# Antibody Fv substitutions against a DUF2283 domain-containing protein

Target, a DUF2283 domain-containing protein from Chloroflexota: MKIKHDKKADAIYIYLNNKSYAYGKDLDDERRIDYAVDNIPVGIELLNVSKGVKIEGLPLVEEIADALESRGIKIYQLKPNS

Starting Fv, with heavy chain (HC) and light chain (LC) each numbered sequentially: VH: QVQLQQSDAELVKPGASVKISCKASGYTSTSNFIHWAKQKPEQGLEWIGYIYINIGSAKYNEKFKGKATLTADKSSSTAYMQLNSLTSEDSAVYFCKRGGSAHWGQGTTLTVSS VL: DIQMTQSPASLSVSVGETVTITCRASENAFGLIAWYQQKQGKSPQLLVYAASSLADGVPSRFSGSGSGTQYSLKINSLQSEDFGSYYCQHYWDGVWTFGGGTRLEIK

In silico complex, binder last:
């Protein structure tokens, strides 16, 4: 798993494996899952990450949550109040 | 190295509650998901839920909502599962497992008998 | 919620035979399928993850395959230490769903 944090764009891309990208699907306005031709998840695009990252609905959420927290990225399962 | 040590076997009466512990030992093992599973004698595995120790957030299998309560103590790297209103249907071996790794606890046998 | 239907429920075979255990998902599992072996009285042990990736230390006679809703675990040239129970598992968003299990008995 490799993580690229573009601080200028306030975005993170997570490479889950080395398979080639074929298509993506949005989970919501801030999160997309990318897939290989064999439908295996290959990457995750996260936007507005300085406001915290919603981890609900992600494949491999356990590895992703630990990796984001180790980089100081705030995570949550449900959007925090206020 | 990380090890998951579960609390000892329990023999309890119907209607009681129990709290089973799962302690992670090893340096810096405070940032993970701890899953719980139930296995009745000679039967398959059922997922109960997980707790994410870092934020105290839990997710449950709908079947176990109201039966199980998952909590954690981050400072001791210990996850807990409380089972309420025990019946003979709760007699099983309960396993904890750290998500994203191969590490399982050794299992805790719960016997609910009159 | 995704459901996993595992078959057969039990199987009695001889050493050296090839065994295939199957799991059917009620909806697309996106290849996020694991297989576990469990010896009586022991914790489960990971064999395969991501449908076809062999876990570290697992003998190459084990293999996983499948996509969509159909997944299989194959054991080539069965060894006496392979008896026990086998479970498939779907995992997504931290939610686990186990198949009903397969008891593999050696003749």
């Amino acid at each position: 798993m490799k993580i690229k944090h573009d601080k200028k764009a306030d975005a993170i891309y997570i490479y889950l494996n080395n398979k080639s990208y074929a298509y993506g699907k949005d989970l919501d306005d801030e999160r997309r899952i990318d897939y290989a031709v064999d439908n295996i998840p290959v990457g995750i695009e996260l936007l507005n990450v300085s406001k915290g990252v919603k981890i609900e609905g992600l494949p491999l959420v356990e590895e992703i949550a630990d990796a984001l927290e180790s980089r100081g990225i705030k995570i949550y399962q449900l959007k925090p109040n206020s | 190295q990380v090890q998951l040590q579960q609390s000892d076997a329990e023999l309890v009466k119907p209607g009681a509650s129990v709290k089973i512990s799962c302690k992670a030992s090893g340096y810096t093992s405070t940032s993970n998901f701890i899953h719980w599973a139930k296995q009745k004698p000679e039967q398959g595995l059922e997922w109960i839920g997980y707790i994410y120790i870092n934020i105290g957030s839990a997710k449950y299998n709908e079947k176990f909502k109201g039966k199980a309560t998952l909590t954690a103590d981050k400072s001791s790297s210990t996850a807990y599962m409380q089972l309420n209103s025990l019946t003979s249907e709760d007699s099983a071996v309960y396993f904890c497992k750290r998500g994203g790794s191969a590490h399982w606890g050794q299992g805790t046998t719960l016997t609910v008998s009159s | 919620d995704i459901q996993m239907t595992q078959s057969p429920a039990s199987l009695s075979v001889s050493v050296g035979e090839t065994v295939t255990i199957t799991c059917r998902a009620s909806e697309n599992a996106f290849g996020l399928i694991a297989w576990y072996q469990q010896k009586q009285g022991k914790s489960p042990q990971l064999l395969v993850y991501a449908a076809s990736s062999l876990a570290d230390g697992v003998p190459s006679r084990f293999s996983g395959s499948g996509s969509g809703t159909q997944y299989s675990l194959k054991i080539n040239s069965l060894q006496s230490e392979d008896f026990g129970s086998y479970y498939c598992q779907h995992y997504w968003d931290g939610v686990w769903t186990f198949g009903g299990g397969t008891r593999l008995e050696i003749k």

All structures and outcomes described here were predicted by a model, and none was measured experimentally.

## Contact loops of both chains

The first mutant combined S to N at HC position 31, F to N at HC position 33 and F to V at LC position 30. HC S31 had hydrogen-bonded to target D66, HC F33 had rested against target E62 and A65, and LC F30 against target Y35 and N39. The combination was predicted to weaken binding greatly and could not be placed reliably. Lost aromatic surface may have contributed, but no substitution could be blamed individually.

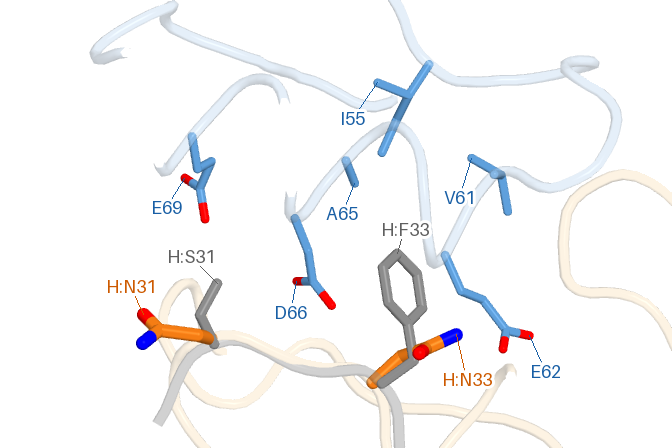
HC F33 to N and S31 to N, overlaid on the earlier pose near target E62, A65 and D66, with old side chains gray, new ones orange and target residues blue. These views use one predicted model apiece and draw its polar contacts as dashes; the text goes by what most predictions agree on, which may be fewer bonds.

In LC CDR3, a mutant changed Y to L at position 91, W to Y at position 92 and G to S at position 94. LC W92 had lain against target I33, P41 and P59 and hydrogen-bonded to the G57 backbone. LC Y91 had only grazed target L60, and LC G94 target V61 and E62. This mutant underperformed badly in silico, with an uncertain binding mode. Tyrosine may have covered the nonpolar patch less fully than tryptophan.

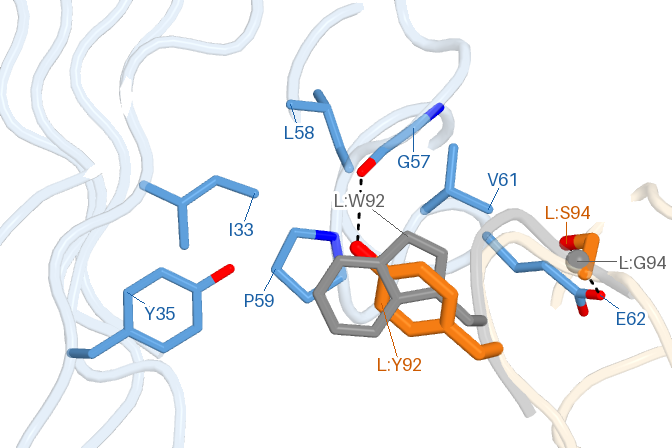
LC W92 to Y and G94 to S, with target I33, G57, P59, V61 and E62.

H to Y at HC position 35 replaced a histidine that both touched and hydrogen-bonded to target E62. The substitution was predicted to weaken binding sharply, and no dependable pose emerged. The longer tyrosine probably could not reach the carboxylate with the same geometry.

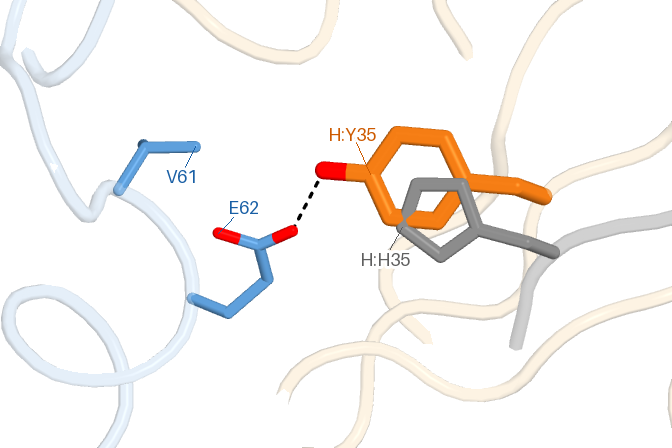
HC H35 to Y beside target V61 and E62.

Y to K at HC position 52 was joined by G to D at HC position 100 and F to Q at LC position 30. HC Y52 had contacted target A65, E69 and I75, with hydrogen bonds to D66 and E69. The HC G100 backbone had bonded to target E62, and LC F30 had met target Y35 and N39. The mutant underperformed in silico, and its contacts were unresolved. Lysine could in principle complement the acidic helix, but the lost rings and added aspartate may have outweighed that.

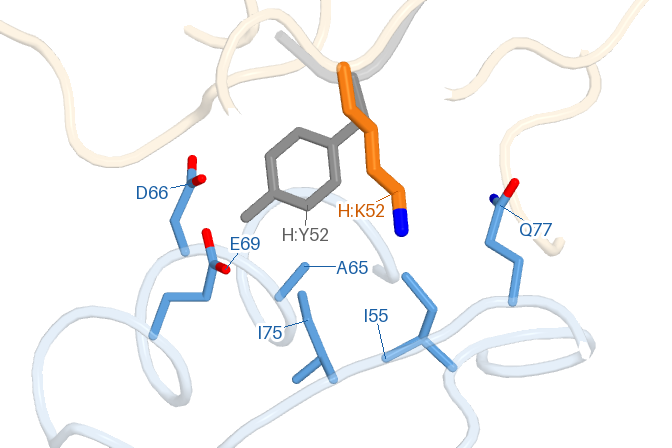
HC Y52 to K, overlaid on the earlier pose near target A65, D66, E69 and I75.

The next mutant carried Y to T at HC position 50, S to T at HC position 57 and F to R at LC position 30. Both original HC residues had hydrogen-bonded to target Q77, while LC F30 had adjoined target Y35 and N39. Binding was predicted to weaken substantially, and the pose was uncertain. Threonine retains a hydroxyl but lacks tyrosine's reach, one of several possible causes.

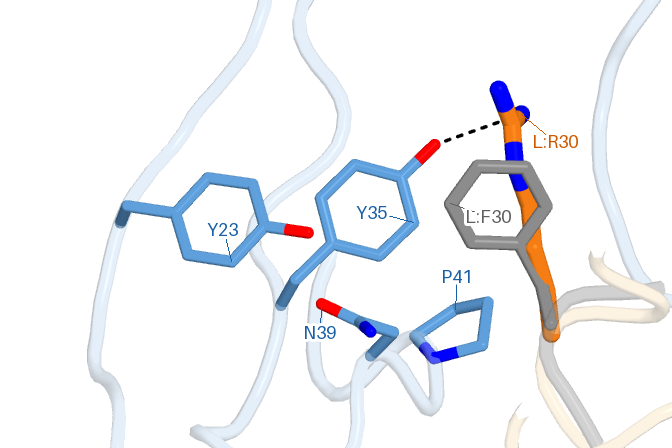
LC F30 to R, with target Y23, Y35, N39 and P41.

Y to F at HC position 52, G to R at HC position 100 and W to Y at LC position 92 were then combined. The HC residues had bonded to target D66, E69 and E62, and the tryptophan had covered target I33, P41 and P59. In silico, the mutant underperformed by a wide margin and lacked a reliable pose. Removing the hydroxyl at HC 52 and shrinking the ring at LC 92 were both plausible costs.

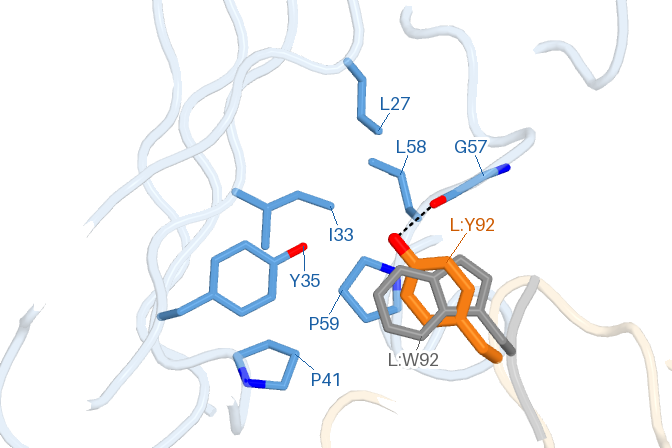
LC W92 to Y among target I33, P41, G57 and P59.

## LC CDR1 and accompanying HC positions

F to P at LC position 30 altered only the residue facing target Y35 and N39. A large weakening of binding was predicted, with no trustworthy placement. Proline removed the aromatic ring and restricted the backbone, either of which could have disrupted the loop's fit.

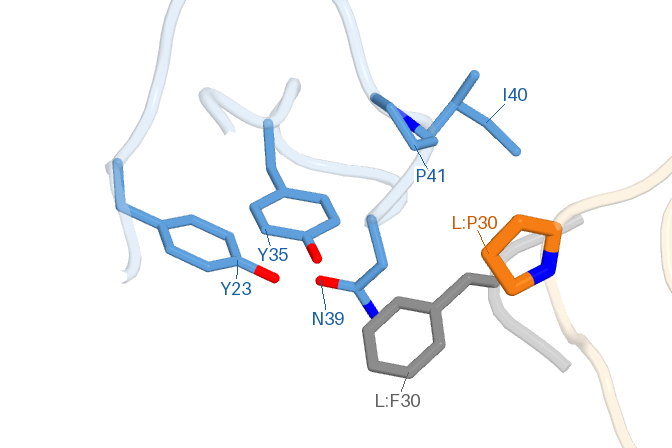
LC F30 to P near target Y35, N39 and P41.

F to Y at LC position 30 added a hydroxyl to that same ring beside target Y35 and N39. This mutant outperformed the starting design in silico and became the running best. LC Y30 kept those contacts and also reached target P41, suggesting that the site favored an aromatic ring and had room for a polar tip.

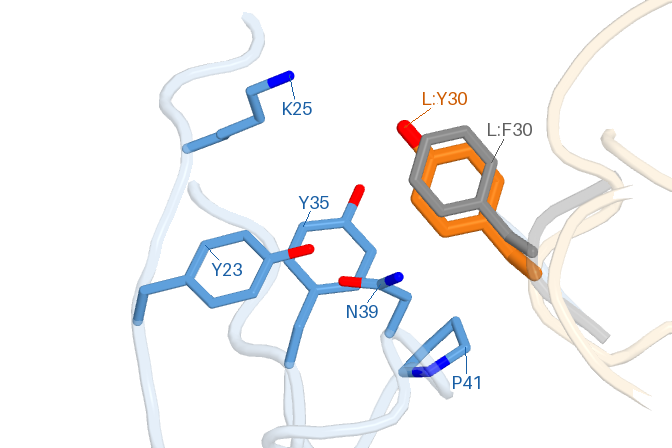
LC F30 to Y, with target K25, Y35, N39 and P41.

On that background came F to M at HC position 33, S to T at HC position 57 and L to A at LC position 32. The old residues had met target E62 and A65, Q77, and P59, respectively. The mutant was predicted to weaken binding markedly and had no well-defined pose. Reduced nonpolar contact on both chains was a possible explanation.

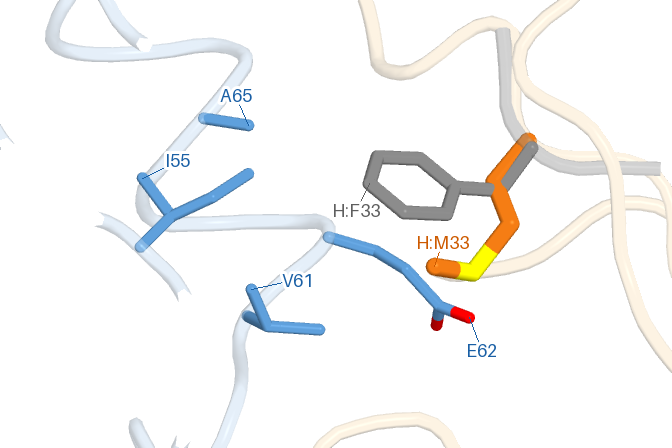
HC F33 to M, overlaid on the earlier pose near target V61, E62 and A65.

G to M at LC position 31 placed a side chain where glycine had only brushed target I40. It was predicted to strengthen binding greatly and was carried forward with LC Y30 as the running best. LC M31 lay against target I40, probably burying nonpolar surface that glycine had left exposed. Neighboring contacts also shifted: LC Y30 left target P41 and hydrogen-bonded to K25, while LC L32 moved from target P59 to P41.

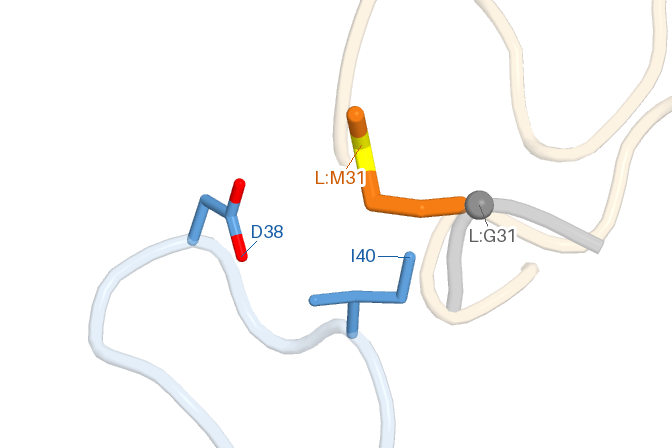
LC G31 to M beside target D38 and I40.

## HC residues along the acidic helix

Y to L at HC position 52 replaced a ring that, in the running best, contacted target A65 and I75 and hydrogen-bonded to E69. The mutant underperformed severely in silico. Leucine made only marginal contact with target I55 and Q77, and HC N54 also lost its bond to E69. HC T30 gained a bond to target D66 and HC F33 reached V61, evidently without compensating. Nonpolar bulk alone appeared insufficient here.

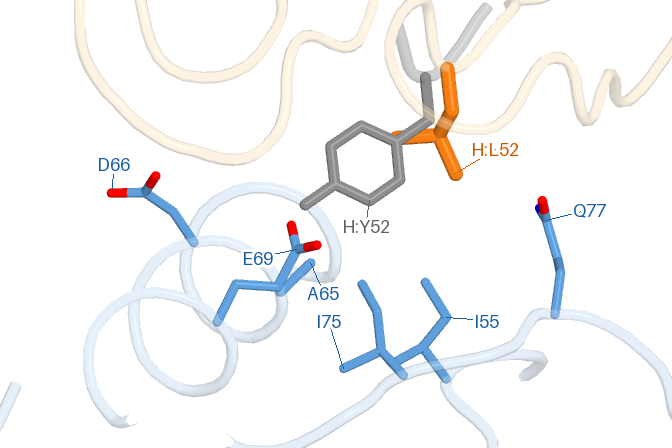
HC Y52 to L, with target I55, A65, E69, I75 and Q77.

Another mutant paired N to R at HC position 32 and F to A at HC position 33 with W to Y at LC position 92. HC N32 had skimmed target D66, HC F33 had covered E62 and A65, and LC W92 had covered I33, P41 and P59. Much weaker binding was predicted, and the pose was unresolved. Any attraction between arginine and the acidic helix may have been outweighed by lost aromatic contact.

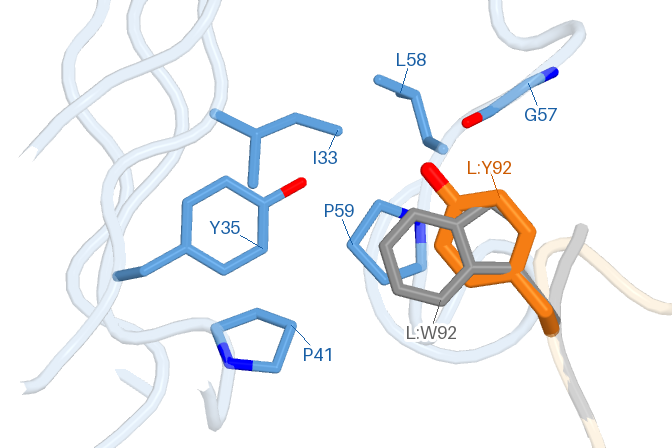
LC W92 to Y, overlaid on the earlier pose near target I33, P41 and P59.

Within the HC, F to L at position 33, Y to D at position 52 and K to R at position 59 were made together. The aromatic residues had shared target A65 and reached E62, E69 and I75, whereas the lysine had lightly touched target E56 and Q77. The mutant heavily underperformed the running best in silico and could not be positioned with confidence. Besides the loss of the rings, aspartate may have been repelled by target D66 and E69.

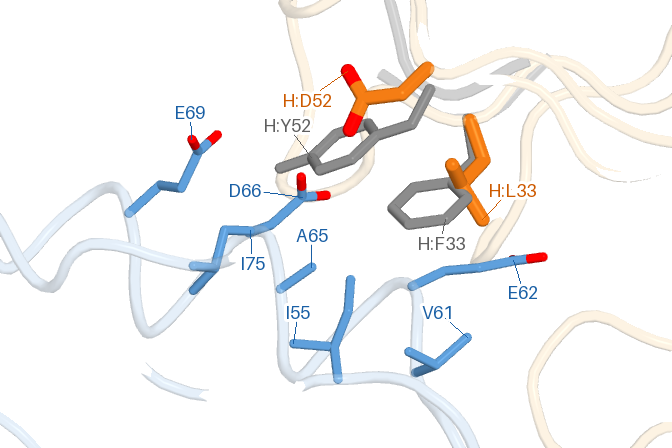
HC Y52 to D and F33 to L, overlaid on the earlier pose near target E62, A65, D66 and E69.

S to D at HC position 31 changed a serine that by then only grazed target D66. Predicted binding was essentially unchanged, and the running best was retained. HC D31 bonded to target D66 through its backbone, a contact that needs no particular side chain, which may explain why the charge was tolerated.

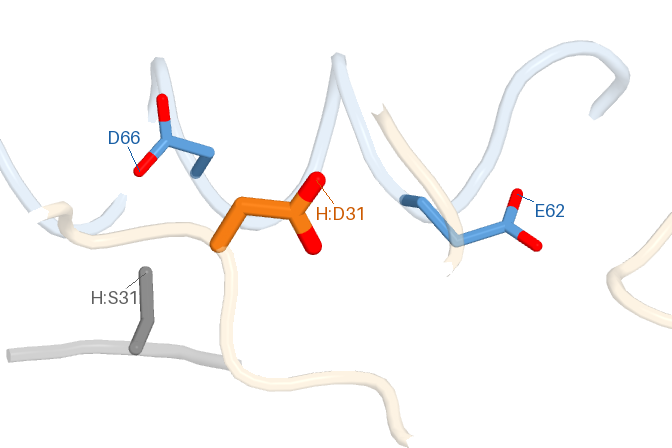
HC S31 to D near target E62 and D66, with the old binder overlaid on the new pose.

## LC position 32 and the CDR2 and CDR3 loops

L to A at LC position 32 shortened the side chain resting on target P41. Alone, it was predicted to weaken binding drastically, leaving the pose uncertain. A methyl group was probably too small to fill this part of the interface.

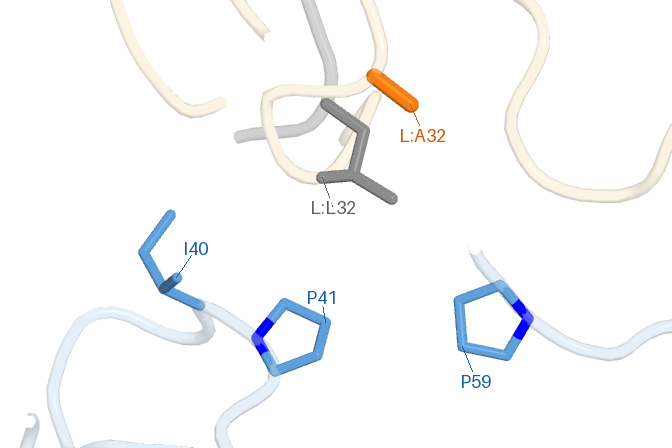
LC L32 to A, with target I40, P41 and P59.

I to R at HC position 53, G to S at HC position 100 and L to M at LC position 32 followed. HC I53 had no consistent target contact, the HC G100 backbone had bonded to target E62, and LC L32 had touched target P41. The mutant outperformed the running best in silico and replaced it. HC S100 contacted target E63 instead of E62, LC M32 met target I40 instead of P41, and HC R53 made no lasting contact. Closer coverage of I40 or general attraction to the acidic helix could have helped, but the contributions were not separable.

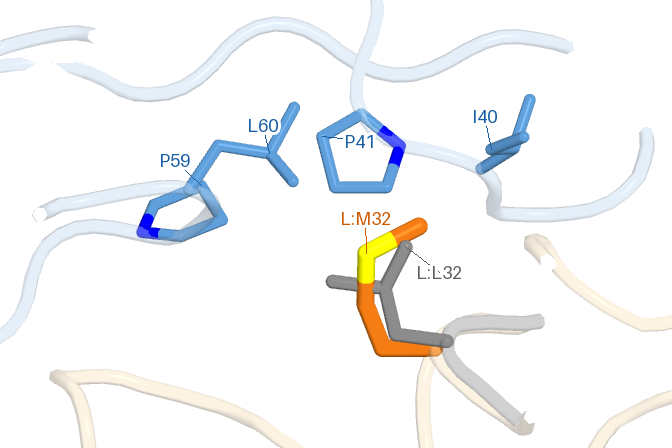
LC L32 to M among target I40, P41, P59 and L60.

Y to F at HC position 52 and N to G at HC position 54 were combined with Y to M at LC position 91. Both HC residues had hydrogen-bonded to target E69, while LC Y91 had made slight contact with target L60. The set was predicted to weaken binding considerably and gave no reliable pose. Neither new HC side chain could donate a hydrogen bond to E69, a likely though unisolated cause.

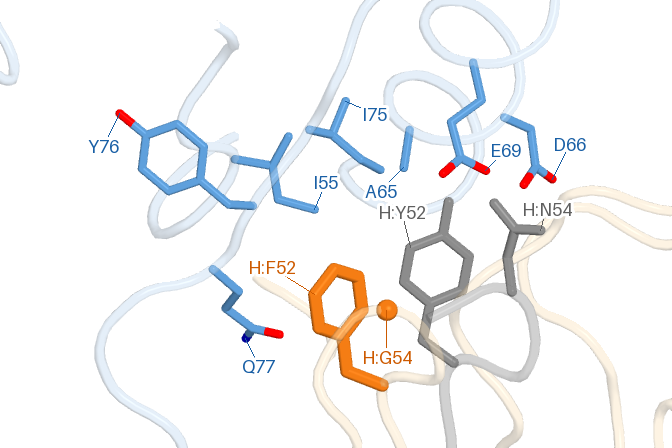
HC Y52 to F and N54 to G, with target A65, E69 and I75.

## The overall interface

The best design overall carried HC R53 and S100 with LC Y30, M31 and M32. It far outperformed the starting Fv in silico, and its interface was modelled with confidence.

Final sequence: VH: QVQLQQSDAELVKPGASVKISCKASGYTSTSNFIHWAKQKPEQGLEWIGYIYRNIGSAKYNEKFKGKATLTADKSSSTAYMQLNSLTSEDSAVYFCKRGSSAHWGQGTTLTVSS VL: DIQMTQSPASLSVSVGETVTITCRASENAYMMIAWYQQKQGKSPQLLVYAASSLADGVPSRFSGSGSGTQYSLKINSLQSEDFGSYYCQHYWDGVWTFGGGTRLEIK

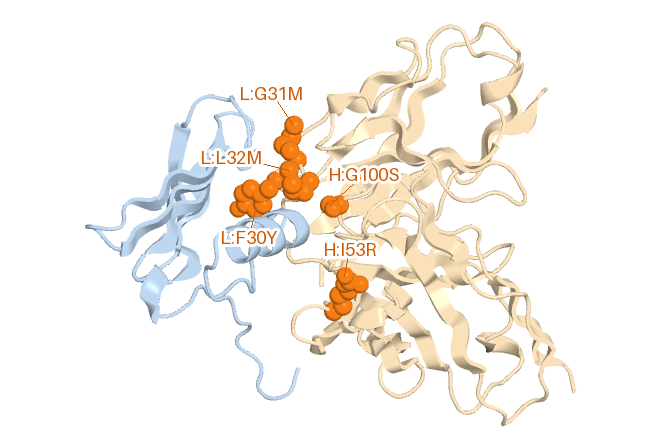
The final complex, with the target pale blue, the binder pale orange and side chains that differ from the start shown as orange spheres.

Along the target's acidic helix, the predictions favored aromatic contact combined with well-placed hydrogen-bond donors. HC H35 engaged target E62, HC N32 engaged D66, and HC Y52 and N54 engaged E69, while HC F33 and Y52 covered A65. HC Y50 and S57 bonded to target Q77.

On the LC side, the predictions favored tyrosine at position 30 for target K25, Y35 and N39, and long nonpolar side chains at positions 31 and 32 around target I40. Methionine at LC 31 gave the largest single-substitution gain. LC W92 covered target I33, P41 and P59, and LC D93 bonded to the backbone of target G57 and L58 despite the nearby like charge of E56.

The clearest substitutions to avoid were tyrosine at HC 35, leucine at HC 52, proline at LC 30 and alanine at LC 32. The predictions also disfavored every mutant that replaced HC F33 or LC W92, although neither was changed alone. Overall, they favored keeping the aromatic rings and donors in place while extending nonpolar contact around target I40.